# Side-chain preferences of a minibinder against a DIM6/NTAB family flavoprotein oxygenase

## The sequences and the site

The target, a bacterial flavoprotein oxygenase of the DIM6/NTAB family: MLIDFAGLKPVEAYEWMSSLIVPRPIAWVSTLDAQGRANLAPFSFFQMVTGKPPTLLICPLLQRGGKLKDTVLNIDERGEFVVNLAAPAQAAQLNETSFPFEAGVSEFEACGVTAAPSQRVAPPRVAAAAASFECKLAMLEPYPRHAPSCHLVLGEVLVAHVQDDLLDADGKLDPGKVDLLFRMGGEWYGRSINAANFTLPRPR

The starting design, a 74-residue minibinder: MSRFERLFARMRKRFPNASEESAARVRRNLERLLDHHPGDMAEIESWFADDVEPESEEGINGDHMLIFLLDPIN

Predicted structure:
Amino acid sequence: MLIDFAGLKPVEAYEWMSSLIVPRPIAWVSTLDAQGRANLAPFSFFQMVTGKPPTLLICPLLQRGGKLKDTVLNIDERGEFVVNLAAPAQAAQLNETSFPFEAGVSEFEACGVTAAPSQRVAPPRVAAAAASFECKLAMLEPYPRHAPSCHLVLGEVLVAHVQDDLLDADGKLDPGKVDLLFRMGGEWYGRSINAANFTLPRPR
Amino acid sequence: MSRFERLFARMRKRFPNASEESAARVRRNLERLLDHHPGDMAEIESWFADDVEPESEEGINGDHMLIFLLDPIN
């Protein structure tokens, strides 16, 4: 079957792309507003960009009415944010932080998420997150430039917090212990469990 | 038809080829949104009026609204 995107309405194109571009890692992003109130929201248009400098990308969509999400406003205001990586046990909390709460309501409080202090940036991290990346803003651009539907946000990673139970006896990350929540299409979530993974040697 | 049902019927015209599961999800998330933000009803209705042009500000806002209702994460 061939899908011609020129003939699709925006929500139909979104349905196809978000159902096929899976699994998606989730950036559970914490920020501070100008008054120092903490915000927390999830984004599944997220990936590593490069290691030099260490850089990640999130692509927040616009909210209802074409307004900027609080995450984008807070990043533009302060130039700092934290990307938290959730384990499956946190799926319900993470999902609830996507709710459009009233302005000034912190998702940490509304959804019962315990905050912990960050080392290098002002926004807090999620205490129970499997890992947290403390980021400074490297780029924030609307896309498309004239009639934007999202922003491209690059963050340079300054430090990472990693839960000790993901490490082996030598302090190295154990891939077999990594069990992170990810998005599939629609309302489907998944998890990165070791039993589903496999290795391939590089071709000769 | 109720005011809500008229609004959803107008919205449904904007994504005629989407699955019934996606349409049900949009409907459910619209109900939840309006339960918590009832004052948003009139503004949302203005984006889906029958005479709204797709490239107008109202038409563009309607598209953003539908994507938001389909997938509130992001």
């Amino acid at each position: 079957m061939l899908i011609d995107f020129a003939g699709l309405k925006p929500v139909e194109a979104y349905e196809w792309m978000s159902s096929l571009i899976v699994p998606r890692p989730i950036a559970w992003v914490s920020t501070l507003d100008a008054q120092g109130r903490a915000n927390l929201a999830p984004f599944s248009f997220f990936q590593m960009v490069t290691g030099k400098p260490p850089t990640l990308l999130i692509c927040p969509l616009l909210q209802r009415g074409g307004k900027l999400k609080d995450t984008v406003l807070n990043i533009d205001e302060r130039g700092e944010f934290v990307v938290n990586l959730a384990a499956p046990a946190q799926a319900a909390q993470l999902n609830e932080t996507s709710f459009p709460f009233e302005a000034g309501v912190s998702e940490f409080e509304a959804c019962g998420v315990t905050a912990a202090p960050s080392q290098r940036v002002a926004p807090p991290r999620v205490a129970a997150a499997a890992a947290s990346f403390e980021c400074k803003l490297a780029m924030l651009e609307p896309y498309p430039r004239h009639a934007p539907s999202c922003h491209l946000v690059l963050g340079e990673v300054l430090v990472a917090h990693v839960q000790d139970d993901l490490l082996d006896a030598d302090g190295k990350l154990d891939p077999g212990k990594v069990d992170l929540l990810f998005r599939m299409g629609g309302e489907w979530y998944g998890r990165s469990i070791n039993a589903a993974n496999f290795t391939l040697p590089r071709p000769r | 038809m109720s005011r809500f049902e008229r609004l959803f019927a107008r919205m449904r015209k904007r994504f005629p080829n989407a699955s019934e599961e996606s349409a049900a999800r949009v409907r459910r998330n619209l109900e939840r949104l309006l339960d918590h933000h009832p004052g948003d009803m009139a503004e949302i209705e203005s984006w889906f009026a029958d005479d709204v042009e797709p490239e107008s500000e109202e038409g563009i806002n309607g598209d953003h609204m539908l994507i938001f209702l389909l997938d509130p994460i992001n």

The site combines a target helix bearing Pro10, Val11, Glu12, Tyr14 and Glu15 with loops around Arg64, Pro100 and Glu187. Binder helix 4 lies against that helix and the Arg64 loop, while helix 2 and the loop after it run from target Glu15 past Glu187 to Phe99, Pro100 and Glu102. The binder's C-terminal tail reaches target Pro42, Ser44, Phe45, Leu61 and Arg183.

Each mutant is made from, and compared with, the working design, meaning the highest-ranked variant up to that point. All structures and binding outcomes are computational predictions, and none has been measured.

## Around target Arg64 and Arg183

With His37→Tyr + Asp40→Glu, computed binding goes up. In the loop after helix 2, tyrosine keeps histidine's hydrogen bond to the target Pro100 backbone and its contact with Glu102, and also rests against Phe99. In helix 3, glutamate preserves the salt bridge to target Arg64, while binder Arg32 loses its bridge to target Glu96. The larger ring or the longer acid may fit better, but their effects cannot be separated. Both enter the working design.

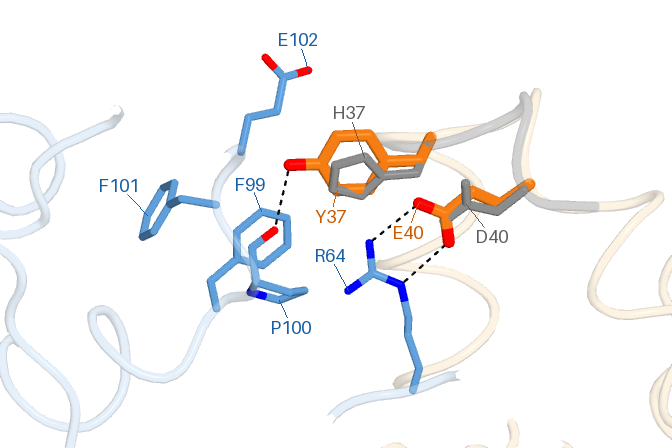
His37→Tyr + Asp40→Glu beside target Arg64, Phe99, Pro100 and Glu102, with old side chains in gray, new ones in orange and target residues in blue. Only one of the repeated predictions is pictured each time, with dashes for its possible hydrogen bonds; the description keeps to bonds found in a majority of the models.

Glu40→Pro sends computed binding down. The salt bridge to target Arg64 disappears, and binder Leu33 and Phe68 also lose touch with that arginine. Binder Arg32 regains target Glu96 and binder Tyr37 reaches target Phe101, without making up the difference. Proline has neither a charge nor a backbone NH, so it may both release the arginine and disturb helix 3. Glu40 stays.

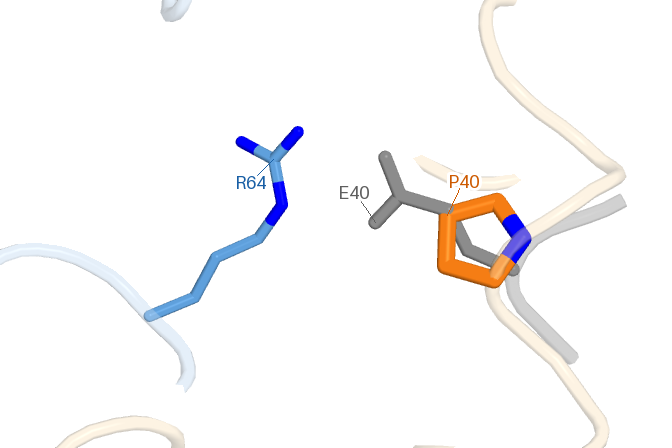
Glu40→Pro beside target Arg64.

For Glu40→Lys + Leu66→Tyr, computed binding goes down sharply. Lysine pairs with target Glu102, but puts a positive charge beside target Arg64, where an acid previously sat. In helix 4, tyrosine meets target Val11 as leucine does, while the contacts of binder Asn17 and Ser19 with the target helix are rearranged. Charge repulsion is a plausible cause, although the bulky tyrosine may contribute. Neither substitution is kept.

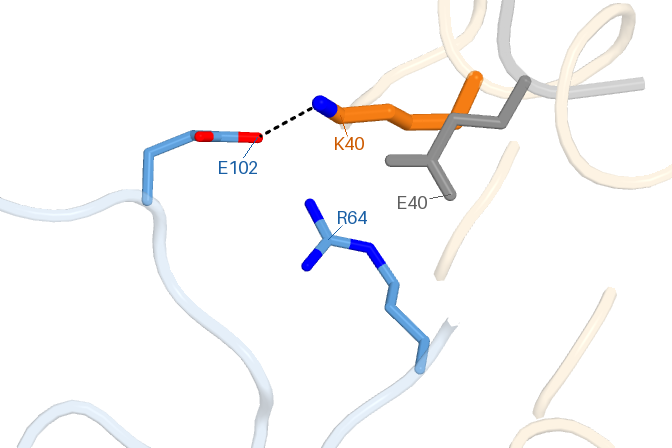
Glu40→Lys with target Arg64 and Glu102.

Asp71→Glu, in the binder's tail, leaves computed binding about the same. The longer acid retains the salt bridge to target Arg183 and still lies against Tyr14, but no longer hydrogen-bonds to it. That bond therefore appears dispensable when charge and packing are preserved. The working design keeps Asp71.

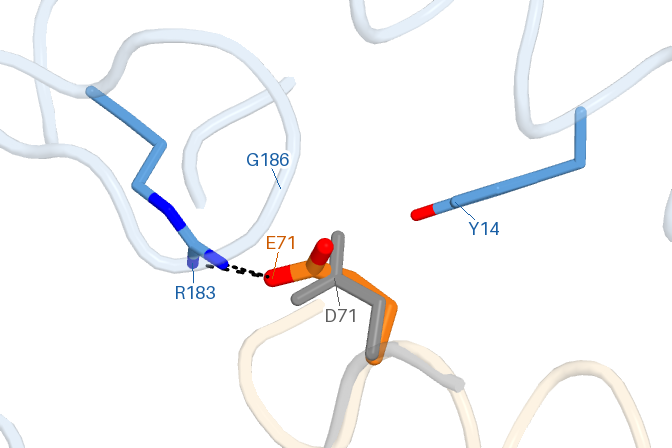
Asp71→Glu with target Tyr14, Arg183 and Gly186.

Trp47→Ser, in helix 3, makes no appreciable difference to computed binding. Tryptophan leans on target Gly65, whereas serine has no lasting contact with the target. Despite its size, the indole seems to gain little from touching this loop glycine. The substitution is not carried forward.

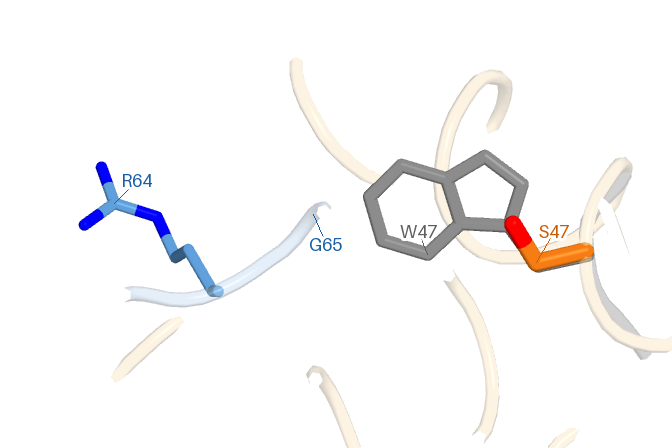
Trp47→Ser near target Arg64 and Gly65.

With Leu33→Tyr in helix 2, computed binding holds level. Leucine touches target Arg64, and tyrosine adds a hydrogen bond to it as well as contact with target Pro100. However, binder Glu40 loses its salt bridge to the same arginine. One polar partner apparently replaces another with no net gain, and Leu33 stays.

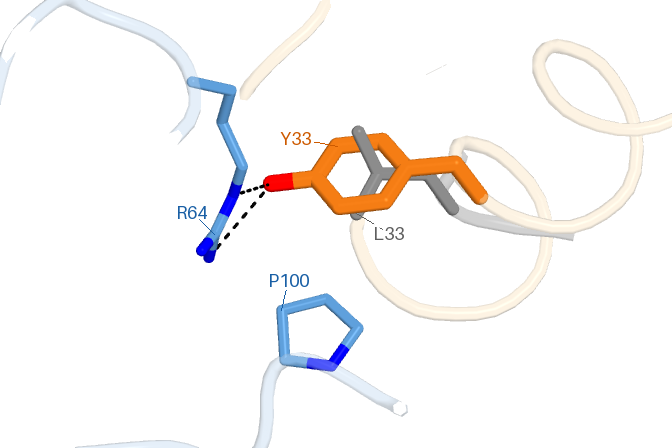
Leu33→Tyr with target Arg64 and Pro100.

## Binder helix 2 and the target's glutamates

Ser22→Lys + Tyr37→Ile drives computed binding far down. In helix 2, lysine exchanges serine's hydrogen bond to target Glu15 for a salt bridge, while binder Phe15 and Asn17 lose their hold on target Val11 and Glu12. Isoleucine touches target Arg64 but gives up tyrosine's contacts with Phe99, Pro100 and Glu102. Either disturbance could account for the drop, which the new charge pair does not prevent. The mutant is set aside.

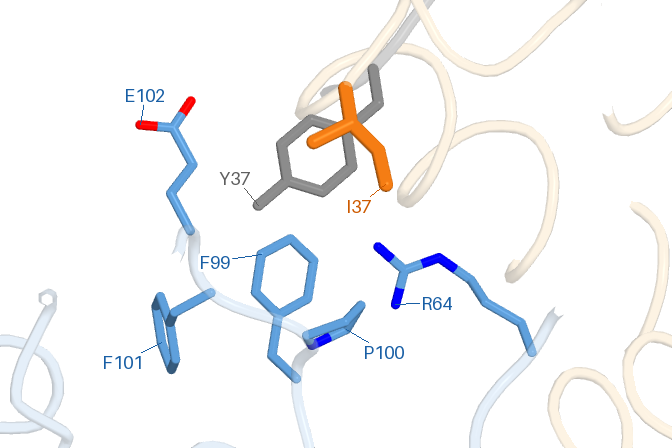
Tyr37→Ile with target Arg64 and the loop from Phe99 to Glu102.

When Arg25→Ile is made in helix 2, computed binding goes up. Arginine lies against target Gly186 and Glu187 without forming a salt bridge, and isoleucine keeps only the Glu187 contact. Elsewhere, binder Phe68 gains contact with target Gln63, and binder Leu70 with target Val11. A compact nonpolar side chain may avoid the cost of confining an unpaired charge near target Arg183, or let helix 4 settle more closely. Ile25 joins the working design.

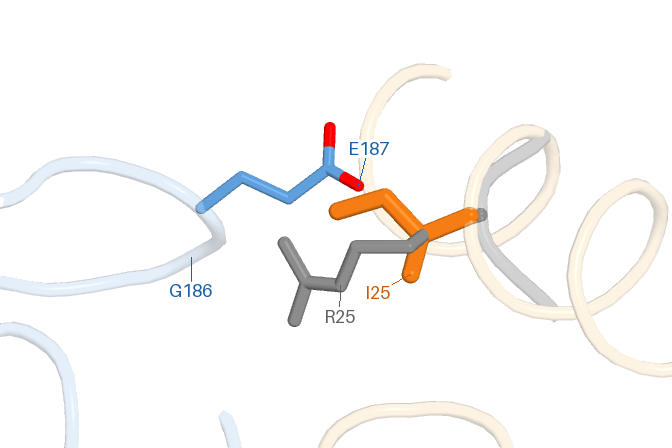
Arg25→Ile beside target Gly186 and Glu187.

## Binder helix 4 and the interhelical loops

Asp63→Leu leaves computed binding essentially unchanged. Both side chains touch target Pro10 from helix 4, although in the mutant binder Phe15, Ile67 and Leu70 each lose some contact with the target helix. Extra hydrophobic surface here seems to offer no net benefit, and Asp63 remains.

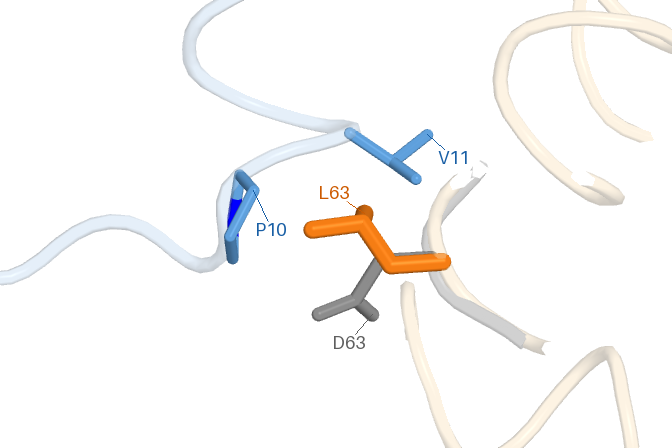
Asp63→Leu with target Pro10 and Val11.

After Glu58→Ala, also in helix 4, computed binding is much as before. Neither residue steadily engages the target, which probably explains why removing the charge matters so little. Binder Phe68 slips away from target Gln63 at no evident cost. The working design retains Glu58.

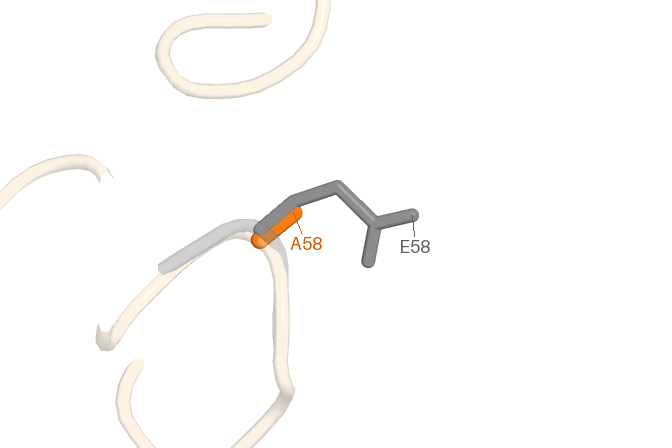
Glu58→Ala, with no target residue near enough to be drawn.

With Phe15→Lys, in the loop after helix 1, computed binding goes down. Phenylalanine rests on target Val11 and Glu12, whereas lysine keeps Val11 and forms a salt bridge with target Glu15. The neighbouring binder residues Asn17 and Ser19 lose their backbone hydrogen bonds to target Glu12 and Glu15, respectively. The ring may hold this loop in a shape that a flexible lysine cannot support, and Phe15 is kept.

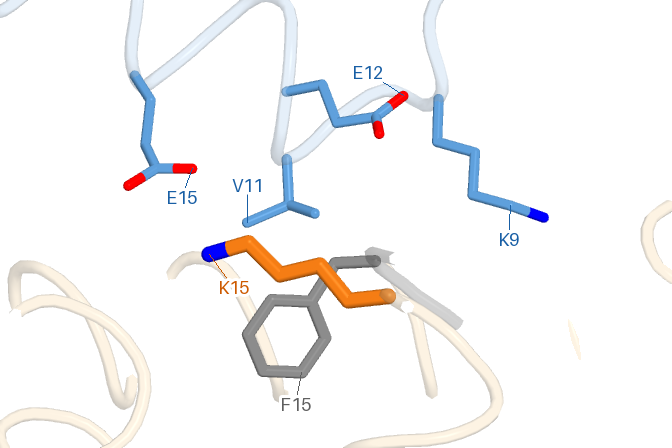
Phe15→Lys among target Lys9, Val11, Glu12 and Glu15.

Tyr37→Phe has little effect on computed binding. Phenylalanine stays against target Glu102 but lacks tyrosine's contact with Phe99 and its hydrogen bonds to the Pro100 and Glu102 backbone. Binder His36 gains a hydrogen bond to target Glu102, which may compensate. The hydroxyl seems unnecessary, though the working design keeps tyrosine.

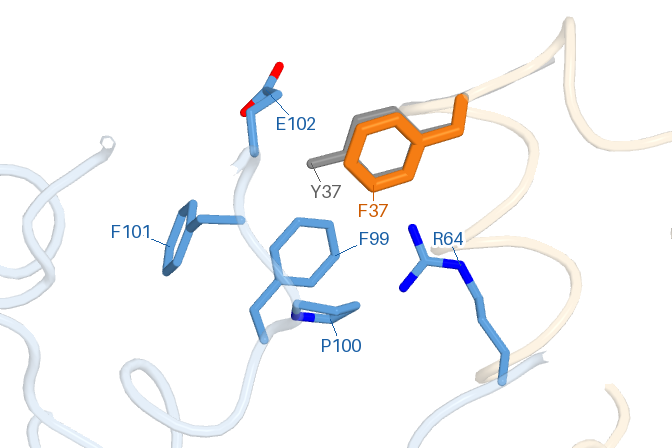
Tyr37→Phe with target Arg64, Phe99, Pro100 and Glu102.

For Asp63→Gly, computed binding stays roughly where it was. Removing the side chain ends the contact with target Pro10, and glycine is generally a poor helix former, yet no penalty emerges. Together with the leucine mutant, this suggests that binder position 63 contributes little. Glycine is not adopted.

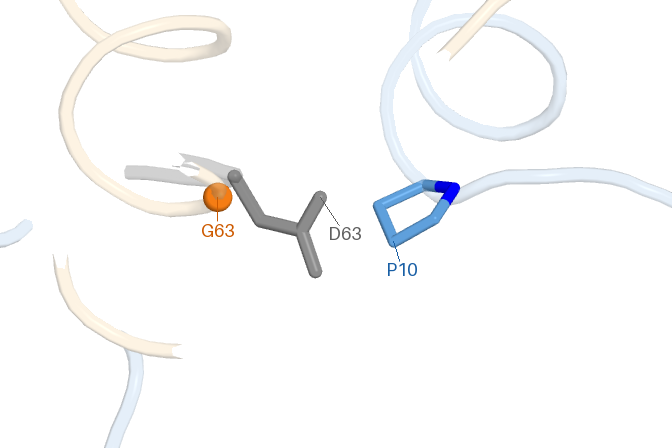
Asp63→Gly beside target Pro10.

Leu66→Tyr + Phe68→Asp, both in helix 4, brings computed binding down. Phenylalanine spans target Gln63, Arg64 and Pro100. Aspartate keeps Gln63, hydrogen-bonds to the Arg64 backbone and pairs with target Lys69, but no longer reaches Pro100. These polar contacts may not repay the loss of aromatic packing. Tyrosine again touches target Val11, and binder Asn17 and Ser19 again lose backbone hydrogen bonds to the target, so it may share the blame. Neither change is retained.

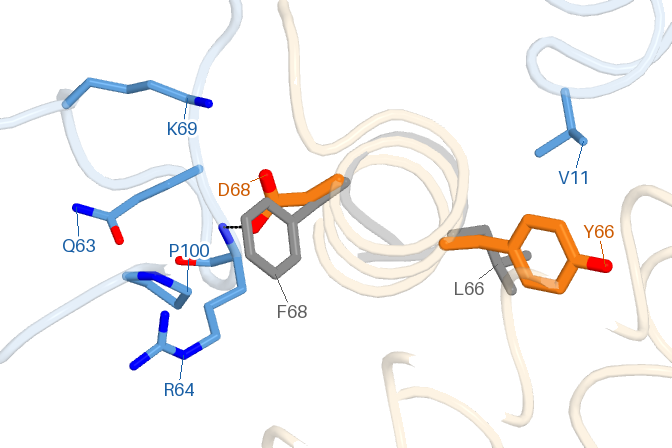
Leu66→Tyr + Phe68→Asp with target Val11, Gln63, Arg64, Lys69 and Pro100.

With Ile60→Arg in helix 4, computed binding goes up. Isoleucine has no stable target contact and arginine only grazes target Ala147, while binder Phe15, Ile67 and Leu70 lose some packing against the target helix. The contacts do not explain the gain, although a charged residue may simply suit this peripheral position. Arg60 is carried into the working design.

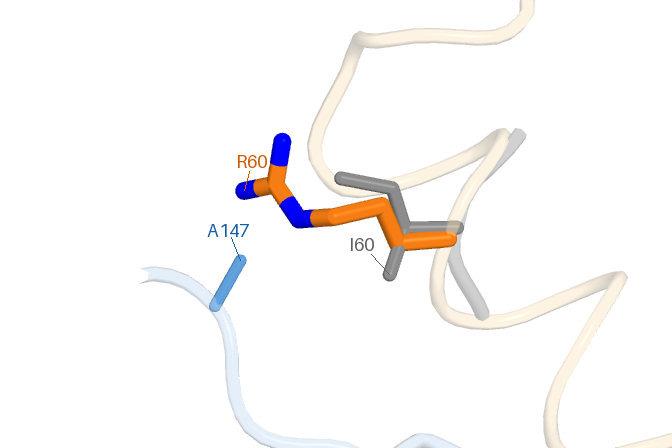
Ile60→Arg near target Ala147.

## The binder's tail and the target's Pro100 loop

Arg14→Pro + Ile73→Val takes computed binding down. In the tail, isoleucine fits among target Pro42, Ser98, Arg183 and Tyr189, and the shorter valine loses Ser98 and Tyr189. Binder position 14 only brushes the target with either side chain, but proline could distort helix 1, and nearby binder Asn17 loses its packing against target Glu12. Poorer filling, backbone strain or both may be responsible. The working design is unchanged.

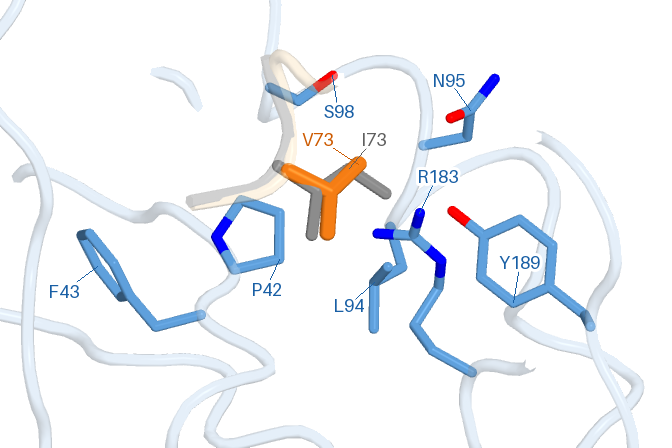
Ile73→Val among target residues including Pro42, Ser98, Arg183 and Tyr189.

Tyr37→Phe, now made alongside binder Arg60, again leaves computed binding about level. The hydrogen bonds to the backbone of target Pro100 and Glu102 vanish, but the ring lies against both residues. A matching result in two backgrounds strengthens the inference that the ring suffices without its hydroxyl. Tyr37 remains in place.

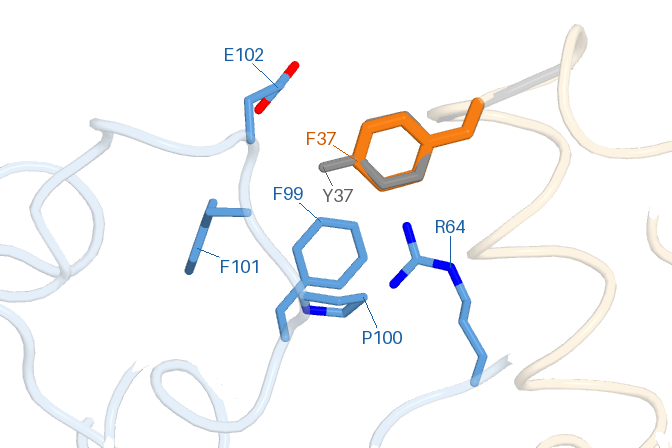
Tyr37→Phe beside target Arg64 and the loop from Phe99 to Glu102.

With Ala18→Lys + Asn74→Phe, computed binding goes down steeply. The terminal asparagine hydrogen-bonds to the side chains of target Tyr14 and Ser44 and to the backbone of Ser44 and Phe45. Phenylalanine occupies the same area and keeps the main-chain bonds to target Leu61 and Lys69, but cannot reproduce the amide's network. In the loop after helix 1, lysine presses on target Glu12, which alanine scarcely reaches, and binder Asn17 and Ser19 lose their backbone hydrogen bonds to the target. Both changes could be costly, and neither is kept.

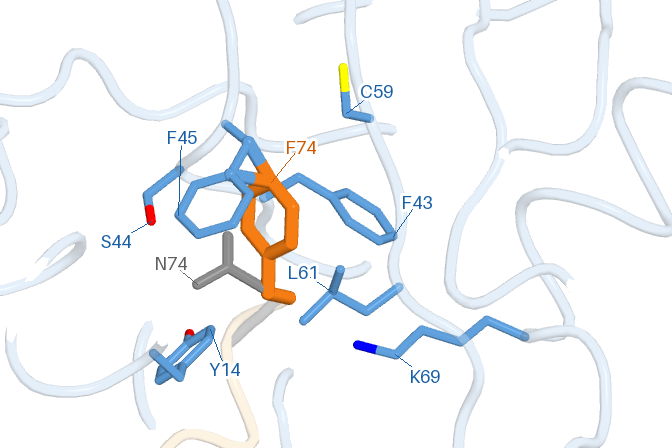
Asn74→Phe with target Tyr14, Ser44, Phe45, Leu61 and Lys69.

## The interface as a whole

The highest-ranked design carries Arg25→Ile + His37→Tyr + Asp40→Glu + Ile60→Arg. Its computed binding is far above that of the starting design, and its interface is predicted with confidence.

Its sequence: MSRFERLFARMRKRFPNASEESAAIVRRNLERLLDHYPGEMAEIESWFADDVEPESEEGRNGDHMLIFLLDPIN

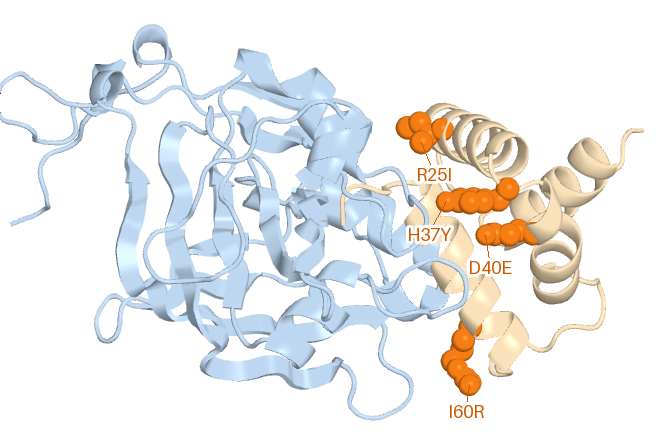
The whole final complex, with the target in pale blue, the binder in pale orange and the side chains that differ from the start as orange spheres.

Against the target's Arg64 and Pro100 loops, the predictions favor an aromatic ring at binder position 37, either tyrosine or phenylalanine, and glutamate at 40. They prefer isoleucine to arginine at 25, facing target Glu187, and phenylalanine to lysine at 15, on target Val11. Arginine is favored at 60 for reasons the contacts leave open. Paired substitutions suggest, less securely, keeping an aromatic at 68, the full bulk of isoleucine at 73 and a hydrogen-bonding asparagine at 74. Binder positions 33, 47, 58 and 63 tolerate the changes tried, and 71 accepts either acid.

The predictions disfavor proline at binder position 40 and probably a positive charge there, next to target Arg64. They also argue against disturbing the binder loop around Asn17, whose contacts with target Glu12 erode in most mutants with lower computed binding. Across this site, they favor preserving aromatic packing and backbone hydrogen bonds over trading them for a new salt bridge.